An arginine on a short helix of the target is the most distinctive residue of this site, offering both a positive charge and a long side chain to pack against. Nearby are a loop of mostly small residues, including an asparagine, and another loop carrying a methionine and a tyrosine. The target is a putative oxidoreductase from Dermatophilaceae, or possibly one domain of it, and the binder is an 86-residue helical minibinder. All structures and outcomes here are computed rather than measured, with each mutation judged by comparing predicted interfaces.

Target sequence: MSVETAYEDVCALTELLPERAAAAWVGGAQVALVRLLDDSVYAVAQHDPFSGANVMSRGIVGSAIVDGEQVPTLQSPMYKQAFDVRTGVCLTDPAVALATWPVQVCEGRVCVARAPHAGASLDASTSSATAVTEAG

Starting binder: MSFKELIKKEIEEAKENKLSADEIIEIGHNLAKKFYDEEAKKFIGFDHSKESLAKEKIVEKLISAAEKGIDDPEELLKYYEKVLEQ

Co-folded model of the target and the binder:
């Protein structure tokens, strides 16, 4: 059976502001789309697990130094936890992460997979994090 | 009922019920959560109007009370009242 690896064409890249986040519906979930200065785009969950609010698209895009590496972040506007936009992992509490979605930018269109990464952002420490999928 | 009227109602109920500082801080959290959840329902048009931005500033100030070291119930409620007067 085919899995939900299909992408939805969500918006034009130009509808996103550089270094800003925006909200979108993808596959029945609310995501925050983050466009960086280099025009890379990331998708993370709108739901902030610390505040319980659907707030991440109003967050502050920034960066942090983690182990000598510059990491792009999205900071919740409520309680200021910052999350790595690539992995969803909270920088100050690595046991907590936002779900993340694969994103492709093709010919000026932002396309987002209908299903988030299957547990990979939270289960990176185990091999079972691969191949386990959540079929809708 | 307006957003400011909702907050004023919560302040008056907190006074009448003599809520603790922790309970008043929780009111601020719940007001902010309600605002953000309602804004999230506006899928492609997170409303960036002057009104939406003004409400956001209000809720940000409400939830910052604990981080500012305000832990006295009367002082917290006066702080919330000042936030409403802008």
């Amino acid at each position: 059976m085919s899995v939900e690896t299909a992408y939805e064409d969500v918006c034009a890249l130009t509808e996103l502001l550089p270094e800003r986040a925006a909200a979108a519906w993808v596959g029945g979930a609310q995501v925050a789309l983050v466009r960086l200065l280099d025009d890379s785009v990331y998708a993370v969950a709108q739901h902030d697990p610390f505040s319980g609010a659907n707030v991440m698209s109003r967050g502050i895009v920034g960066s942090a130094i983690v182990d000598g590496e510059q990491v792009p972040t999205l900071q919740s506007p409520m309680y200021k936890q910052a999350f790595d936009v690539r992995t969803g992992v909270c920088l100050t509490d690595p046991a907590v992460a936002l779900a993340t979605w694969p994103v492709q930018v093709c010919e000026g269109r932002v396309c987002v997979a209908r299903a988030p990464h299957a547990g990979a952002s939270l289960d990176a420490s185990t091999s079972s994090a691969t191949a386990v999928t959540e079929a809708g | 009922m307006s957003f400011k009227e909702l907050i004023k109602k919560e302040i008056e109920e907190a006074k009448e019920n003599k809520l603790s500082a922790d309970e008043i801080i929780e009111i601020g959290h719940n007001l902010a959560k309600k605002f953000y959840d309602e804004e999230a329902k506006k899928f492609i048009g997170f409303d960036h109007s002057k009104e939406s931005l003004a409400k956001e500033k209000i809720v940000e100030k409400l939830i910052s009370a604990a981080e500012k070291g305000i832990d006295d119930p009367e002082e917290l409620l006066k702080y919330y009242e000042k936030v409403l007067e802008q």

At the start, that arginine, target R58, forms salt bridges with binder E39 and E56. The binder's second helix lies along the target's S51 to V55 loop, and its third helix reaches target M78 and Y79.

Trial 1 is L6K+H29R+E67D. Binder H29, on helix 2, rests against target S51 and hydrogen bonds to its backbone and to target Y79, while L6 on helix 1 and E67 on helix 3 have no consistent contact. The variant ranks lower than the starting design. It cannot be placed reliably on the target, so there are no new contacts to inspect, and none of the mutations can be singled out.

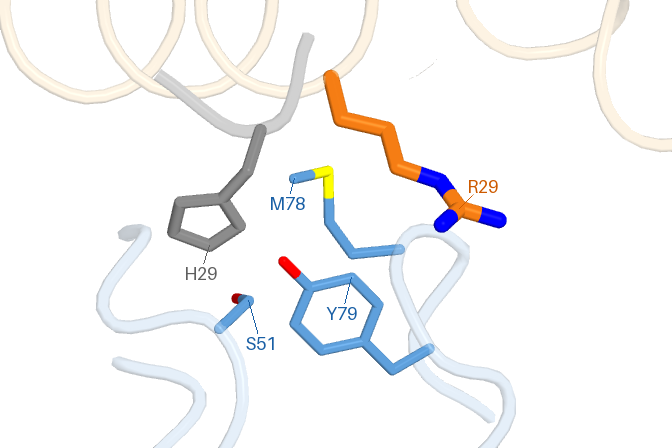
H29R near target S51, M78 and Y79, with the old side chain in gray, the new one in orange and target residues in blue. Only one of the repeated predictions is pictured each time, with dashes for its possible hydrogen bonds; the discussion ignores those that don't recur across predictions.

Trial 2 tries D37N+A40G. Binder D37, on helix 2, hydrogen bonds to the backbone and side chain of target N54, and the backbone of A40, in the following loop, bonds to target Q30. The pair is predicted to be deleterious, and the binding geometry becomes uncertain. Losing the charge or loosening the loop with glycine could each be responsible.

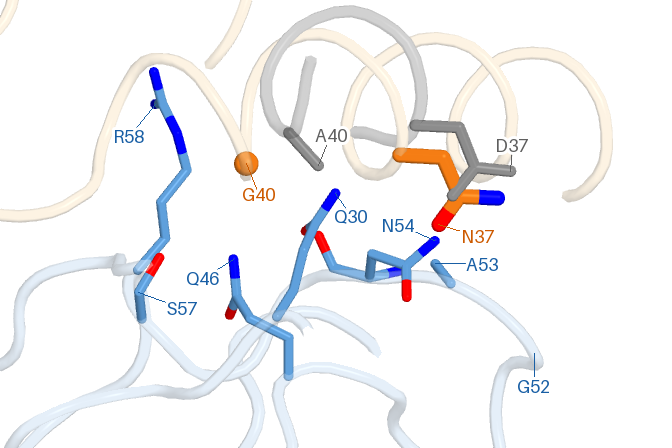
D37N+A40G in a superimposed view with target Q30, G52, A53 and N54.

Trial 3, D37W, swaps that same partner of target N54 for a large aromatic residue. Predicted affinity is lower, and no dependable pose emerges. Tryptophan cannot accept hydrogen bonds as a carboxylate does, and it may be too bulky to sit so close to the target's backbone.

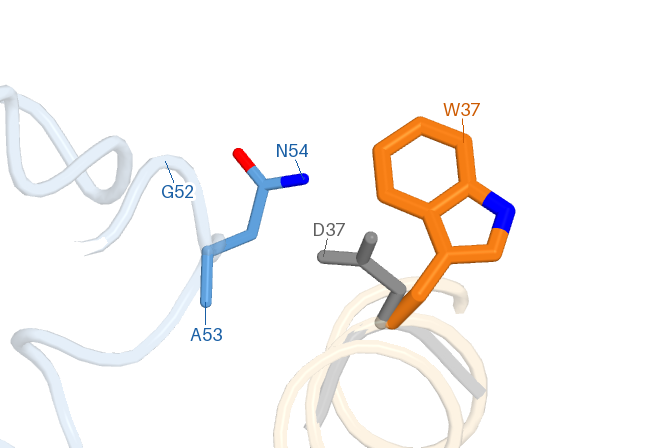
D37W in a superimposed view with target G52, A53 and N54.

Trial 4 is D37N+K41Q, combining the amide opposite target N54 with a change at binder K41, a loop residue with no lasting hold on the target. This ranks lower than the starting design. Its placement is uncertain, so the contacts offer no explanation.

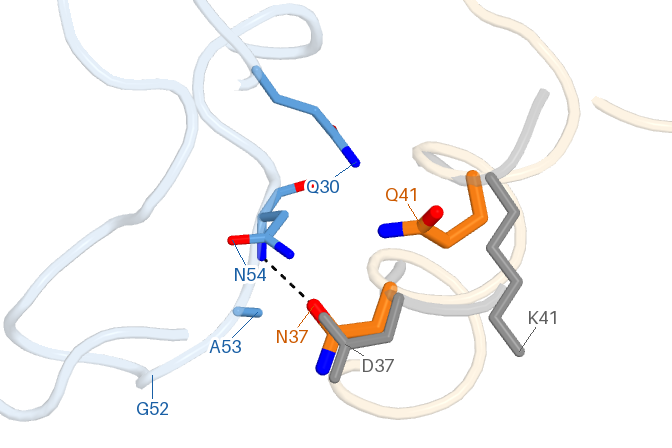
D37N+K41Q with target Q30, G52, A53 and N54.

Trial 5 brings together H29R+F46I. Binder H29 engages target S51 and Y79, whereas F46, in the loop between helices 2 and 3, makes no regular contact. The combination is predicted to destabilize the complex, leaving no well-defined binding mode. Isoleucine might alter how the loop folds, but its effect cannot be separated from the arginine's.

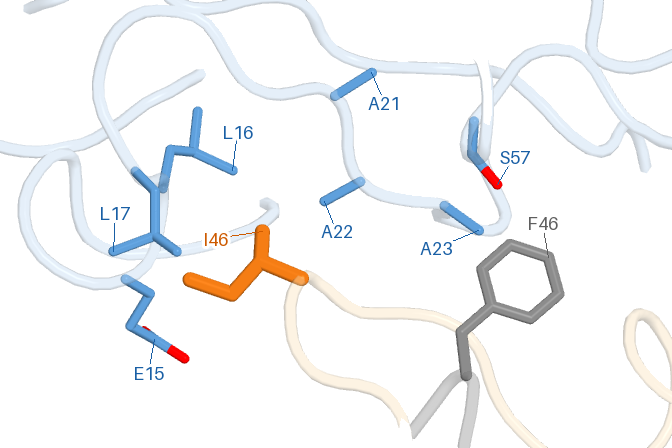
F46I in a superimposed view with target L16, A22 and A23.

Trial 6 is E39L. Binder E39, just past helix 2, lies against target R58 and forms a salt bridge with it. The mutation is predicted to be deleterious. There is no trustworthy pose to examine, but leucine cannot pair with a positive charge, so losing the salt bridge is a plausible cause.

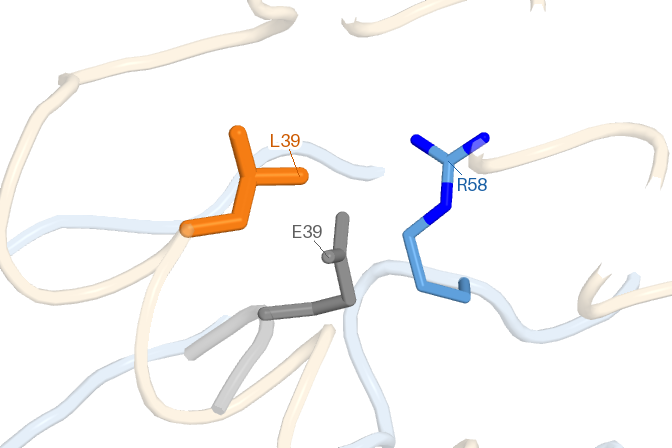
E39L beside target R58.

Trial 7 tests H29R alone, replacing the histidine that bonds to target S51 and Y79. Predicted affinity is lower, and the starting design remains the running best. The pose is unresolved, though one reasonable guess is that a long, flexible arginine cannot reproduce the compact ring's hydrogen bonds in this arrangement.

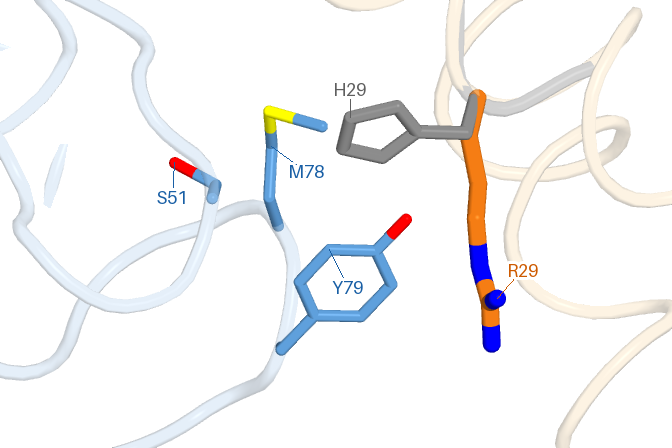
H29R in a superimposed view with target S51, M78 and Y79.

Trial 8 is D37N+K41Q+K42S. Of these binder residues only D37 has a steady partner, target N54, and the neighbouring loop lysines have none. The variant ranks far higher and becomes the running best.

The binder shifts on the target. N37 hydrogen bonds to the backbone of target G52 as well as the backbone and side chain of N54, and Q41 bonds to target Q46 and the N54 backbone. Amides can both donate and accept hydrogen bonds, which suits an exposed stretch of backbone. Elsewhere, binder E26 gains a bond to target Y79, H29 settles against target M78, and F43 meets target A23. In exchange, H29 leaves target S51 and Y36 leaves target P77.

Since D37N+K41Q ranks lower in trial 4, adding K42S is what makes the difference, although it is never tested alone. S42 only grazes target A23 and R58, so the effect is probably indirect. Removing a long, positive side chain near R58 may let the loop approach and the amides find their partners.

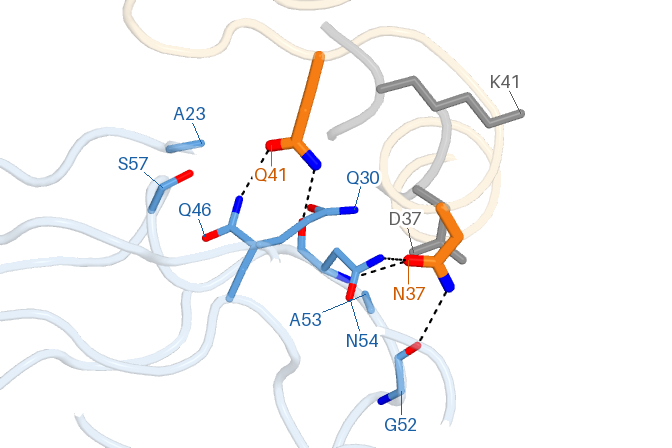
D37N+K41Q with target Q46, G52, A53 and N54.

Trial 9 makes Q41S in this new background, shortening the loop residue that bonds to target Q46 and the N54 backbone. Predicted affinity is much lower. S41 has no consistent contact, and binder I63 also loses touch with target P77. Serine is polar too, but it seems to lack the reach this position needs.

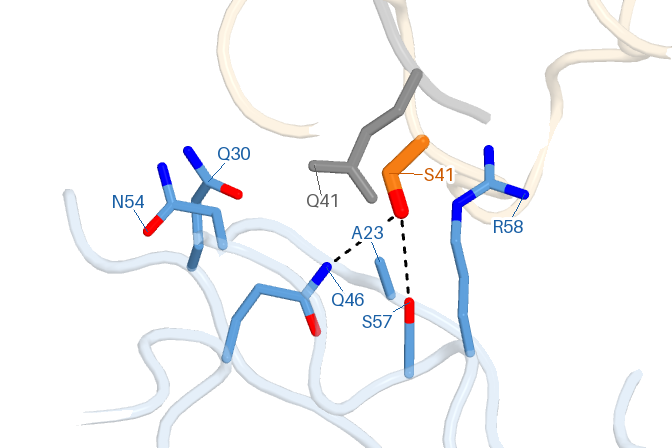
Q41S with target Q30, Q46 and N54.

Trial 10 is Y36E, at a helix 2 position where the tyrosine lies against target V55 and R58. It is predicted to be strongly deleterious, and the binder no longer has a clear placement. A glutamate near an arginine may look attractive, but the result suggests that this spot needs a broad ring to cover the valine and the arginine's flank.

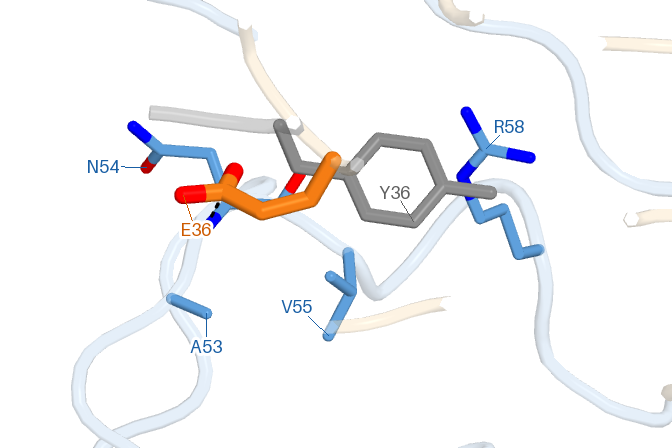
Y36E with target N54, V55 and R58.

Trial 11 tries Y36F+N37S, removing the hydroxyl from the ring against target V55 and R58 and shortening the residue bonded to target G52 and N54. The variant ranks far lower, with no reliable pose. Serine probably cannot reproduce the asparagine's hydrogen bonds, but the tyrosine hydroxyl may matter as well, and this pair does not distinguish them.

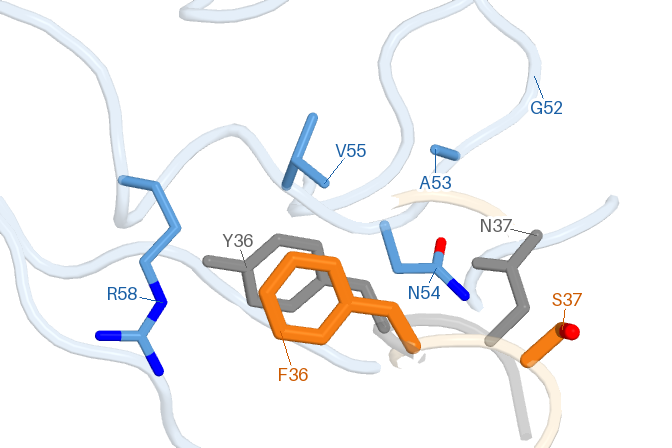
Y36F+N37S with target G52, N54, V55 and R58.

Trial 12 applies H29R to the running best, where the histidine sits against target M78 and Y79. The mutation is predicted to stabilize the complex greatly and is carried forward. R29 keeps that packing and adds a hydrogen bond to the M78 backbone.

The same mutation ranks lower in trial 7. The likely difference is the shifted pose, in which arginine can lay its chain along the methionine and tyrosine while its tip reaches a backbone carbonyl. A rejected mutation can be worth revisiting once its surroundings change.

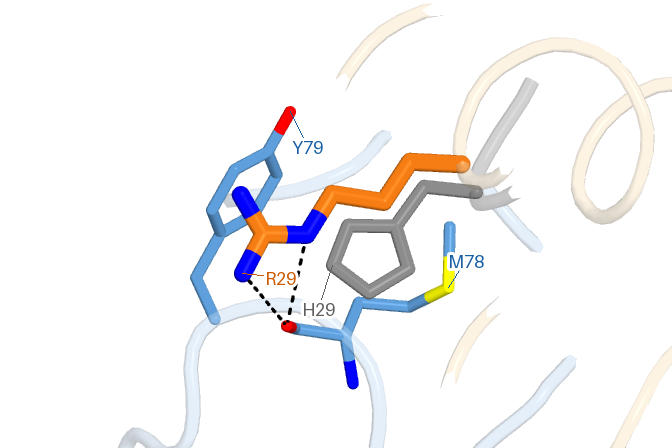
H29R beside target M78 and Y79.

Trial 13 is V59A+E67D, both on helix 3. Binder V59 has no regular contact with the target, while E67 by now leans on target K80 and forms a salt bridge with it. The pair is predicted to be beneficial and joins the running best. D67 retains the salt bridge without the packing, and A59 stays out of contact, so the contacts do not explain the gain. A less flexible acid or a small adjustment in helix packing could contribute, but neither mutation is isolated.

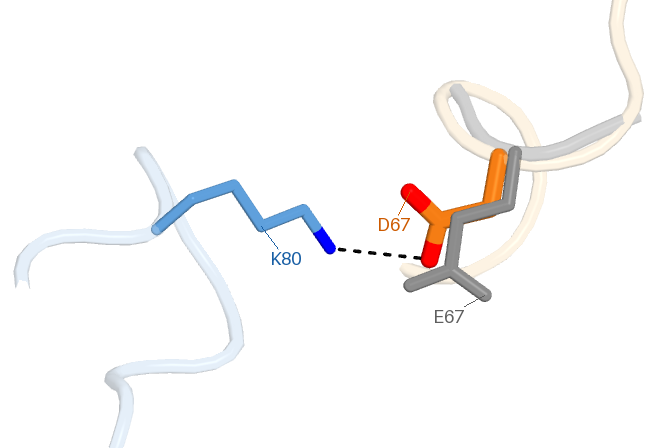
E67D in a superimposed view with target K80.

Trial 14 is I44L. This binder loop residue nestles against target C11 and A22, and its backbone hydrogen bonds to that of target A23, on a strand. The change is predicted to be roughly neutral, and the running best keeps isoleucine. L44 preserves those interactions and also reaches target L16. The patch apparently accepts either hydrophobic shape, and an added contact need not improve the ranking.

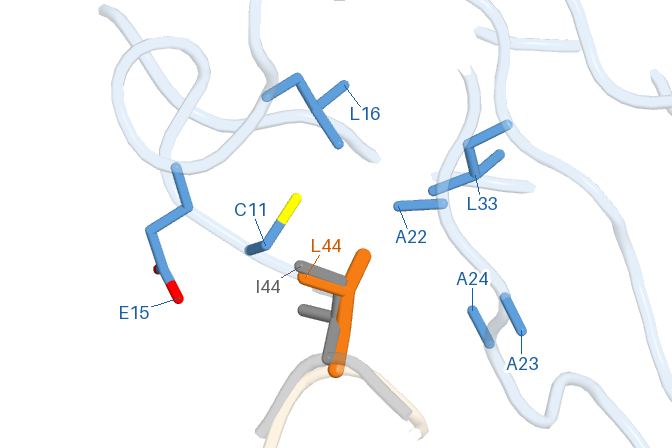
I44L with target C11, L16, A22 and A23.

Trial 15, N37K, replaces the amide bonded to target G52 and N54 with a long, positive side chain. Predicted affinity is far lower. K37 merely brushes target G52 and A53, and the hydrogen bonds are gone. Binder K33 rearranges, giving up its bond to the target S51 backbone and its packing against G52 to lie against target S51 and M78 and bond to Y79. Binder I44 also loses target A22. Lysine cannot accept hydrogen bonds and is probably too long here, and it may repel K33 one helical turn away.

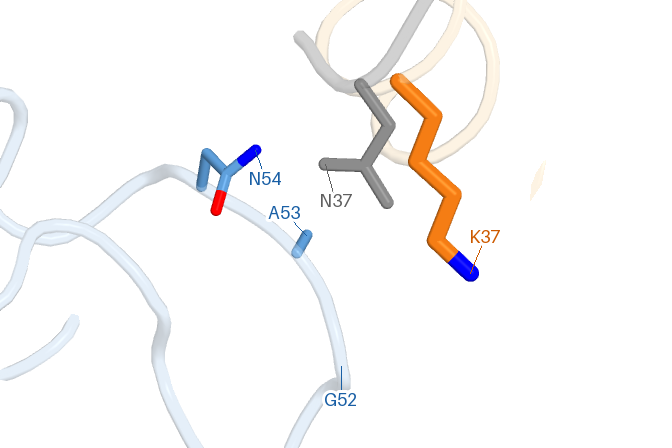
N37K with target G52, A53 and N54.

Trial 16 is I44S+D67N. Binder I44 holds onto target C11, A22 and the A23 backbone, and D67 pairs with the charge of target K80. Together the mutations are predicted to destabilize the complex severely, and neither is kept. N67 still hydrogen bonds to K80, but S44 has no steady partner and the pose shifts. Binder Q41 loses target Q46 and N54, and F46 comes away from target W25. This suggests that the loop has lost a hydrophobic anchor, although the missing salt bridge may share the blame.

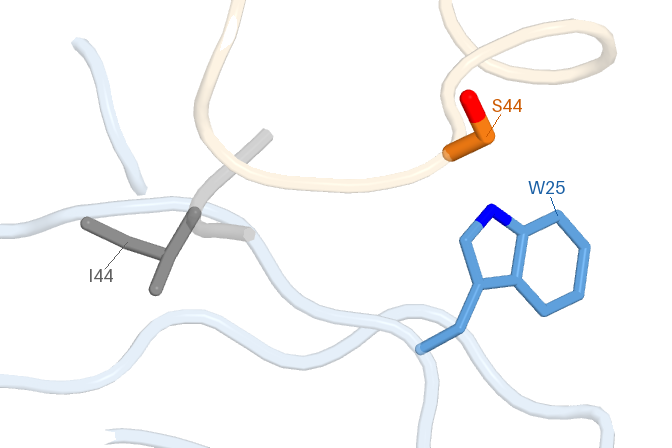
I44S in a superimposed view with target W25.

The best design overall is the one from trial 13, carrying H29R+D37N+K41Q+K42S+V59A+E67D. It ranks far higher than the start, and its interface is predicted with confidence.

Final binder: MSFKELIKKEIEEAKENKLSADEIIEIGRNLAKKFYNEEAQSFIGFDHSKESLAKEKIAEKLISAADKGIDDPEELLKYYEKVLEQ

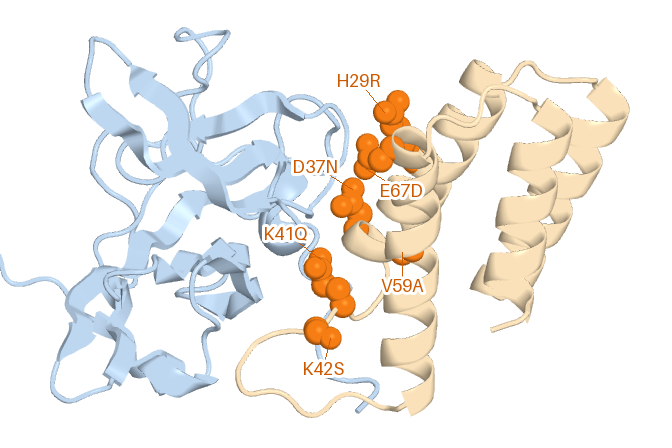
The whole final complex, with the target in pale blue, the binder in pale orange and side chains that differ from the start as orange spheres.

For this target, the predictions favor a polar centre with packing on either side. At the centre they favor amides, with binder N37 bonding to target G52 and N54, and Q41 reaching target Q46 and N54. These pay off with serine at binder position 42, but not with lysine there.

Toward the target's methionine and tyrosine loop, the favored design has binder R29 on target M78 and Y79, a benefit seen only after the pose shifts, supported by E26 on target Y79 and I63 on target P77 and M78. Toward the target's strands, it has isoleucine or leucine at binder position 44 against target C11 and A22, with binder F43 and F46 covering target W25. Target R58 is met by the ring of binder Y36 and the acids E56 and E60, and target K80 by an acid at binder position 67.

The predictions argue against tryptophan or lysine at binder position 37, a side chain as short as serine at 41, and glutamate in place of the ring at 36. They also disfavor Y36F+N37S and I44S+D67N, though those are judged only as pairs.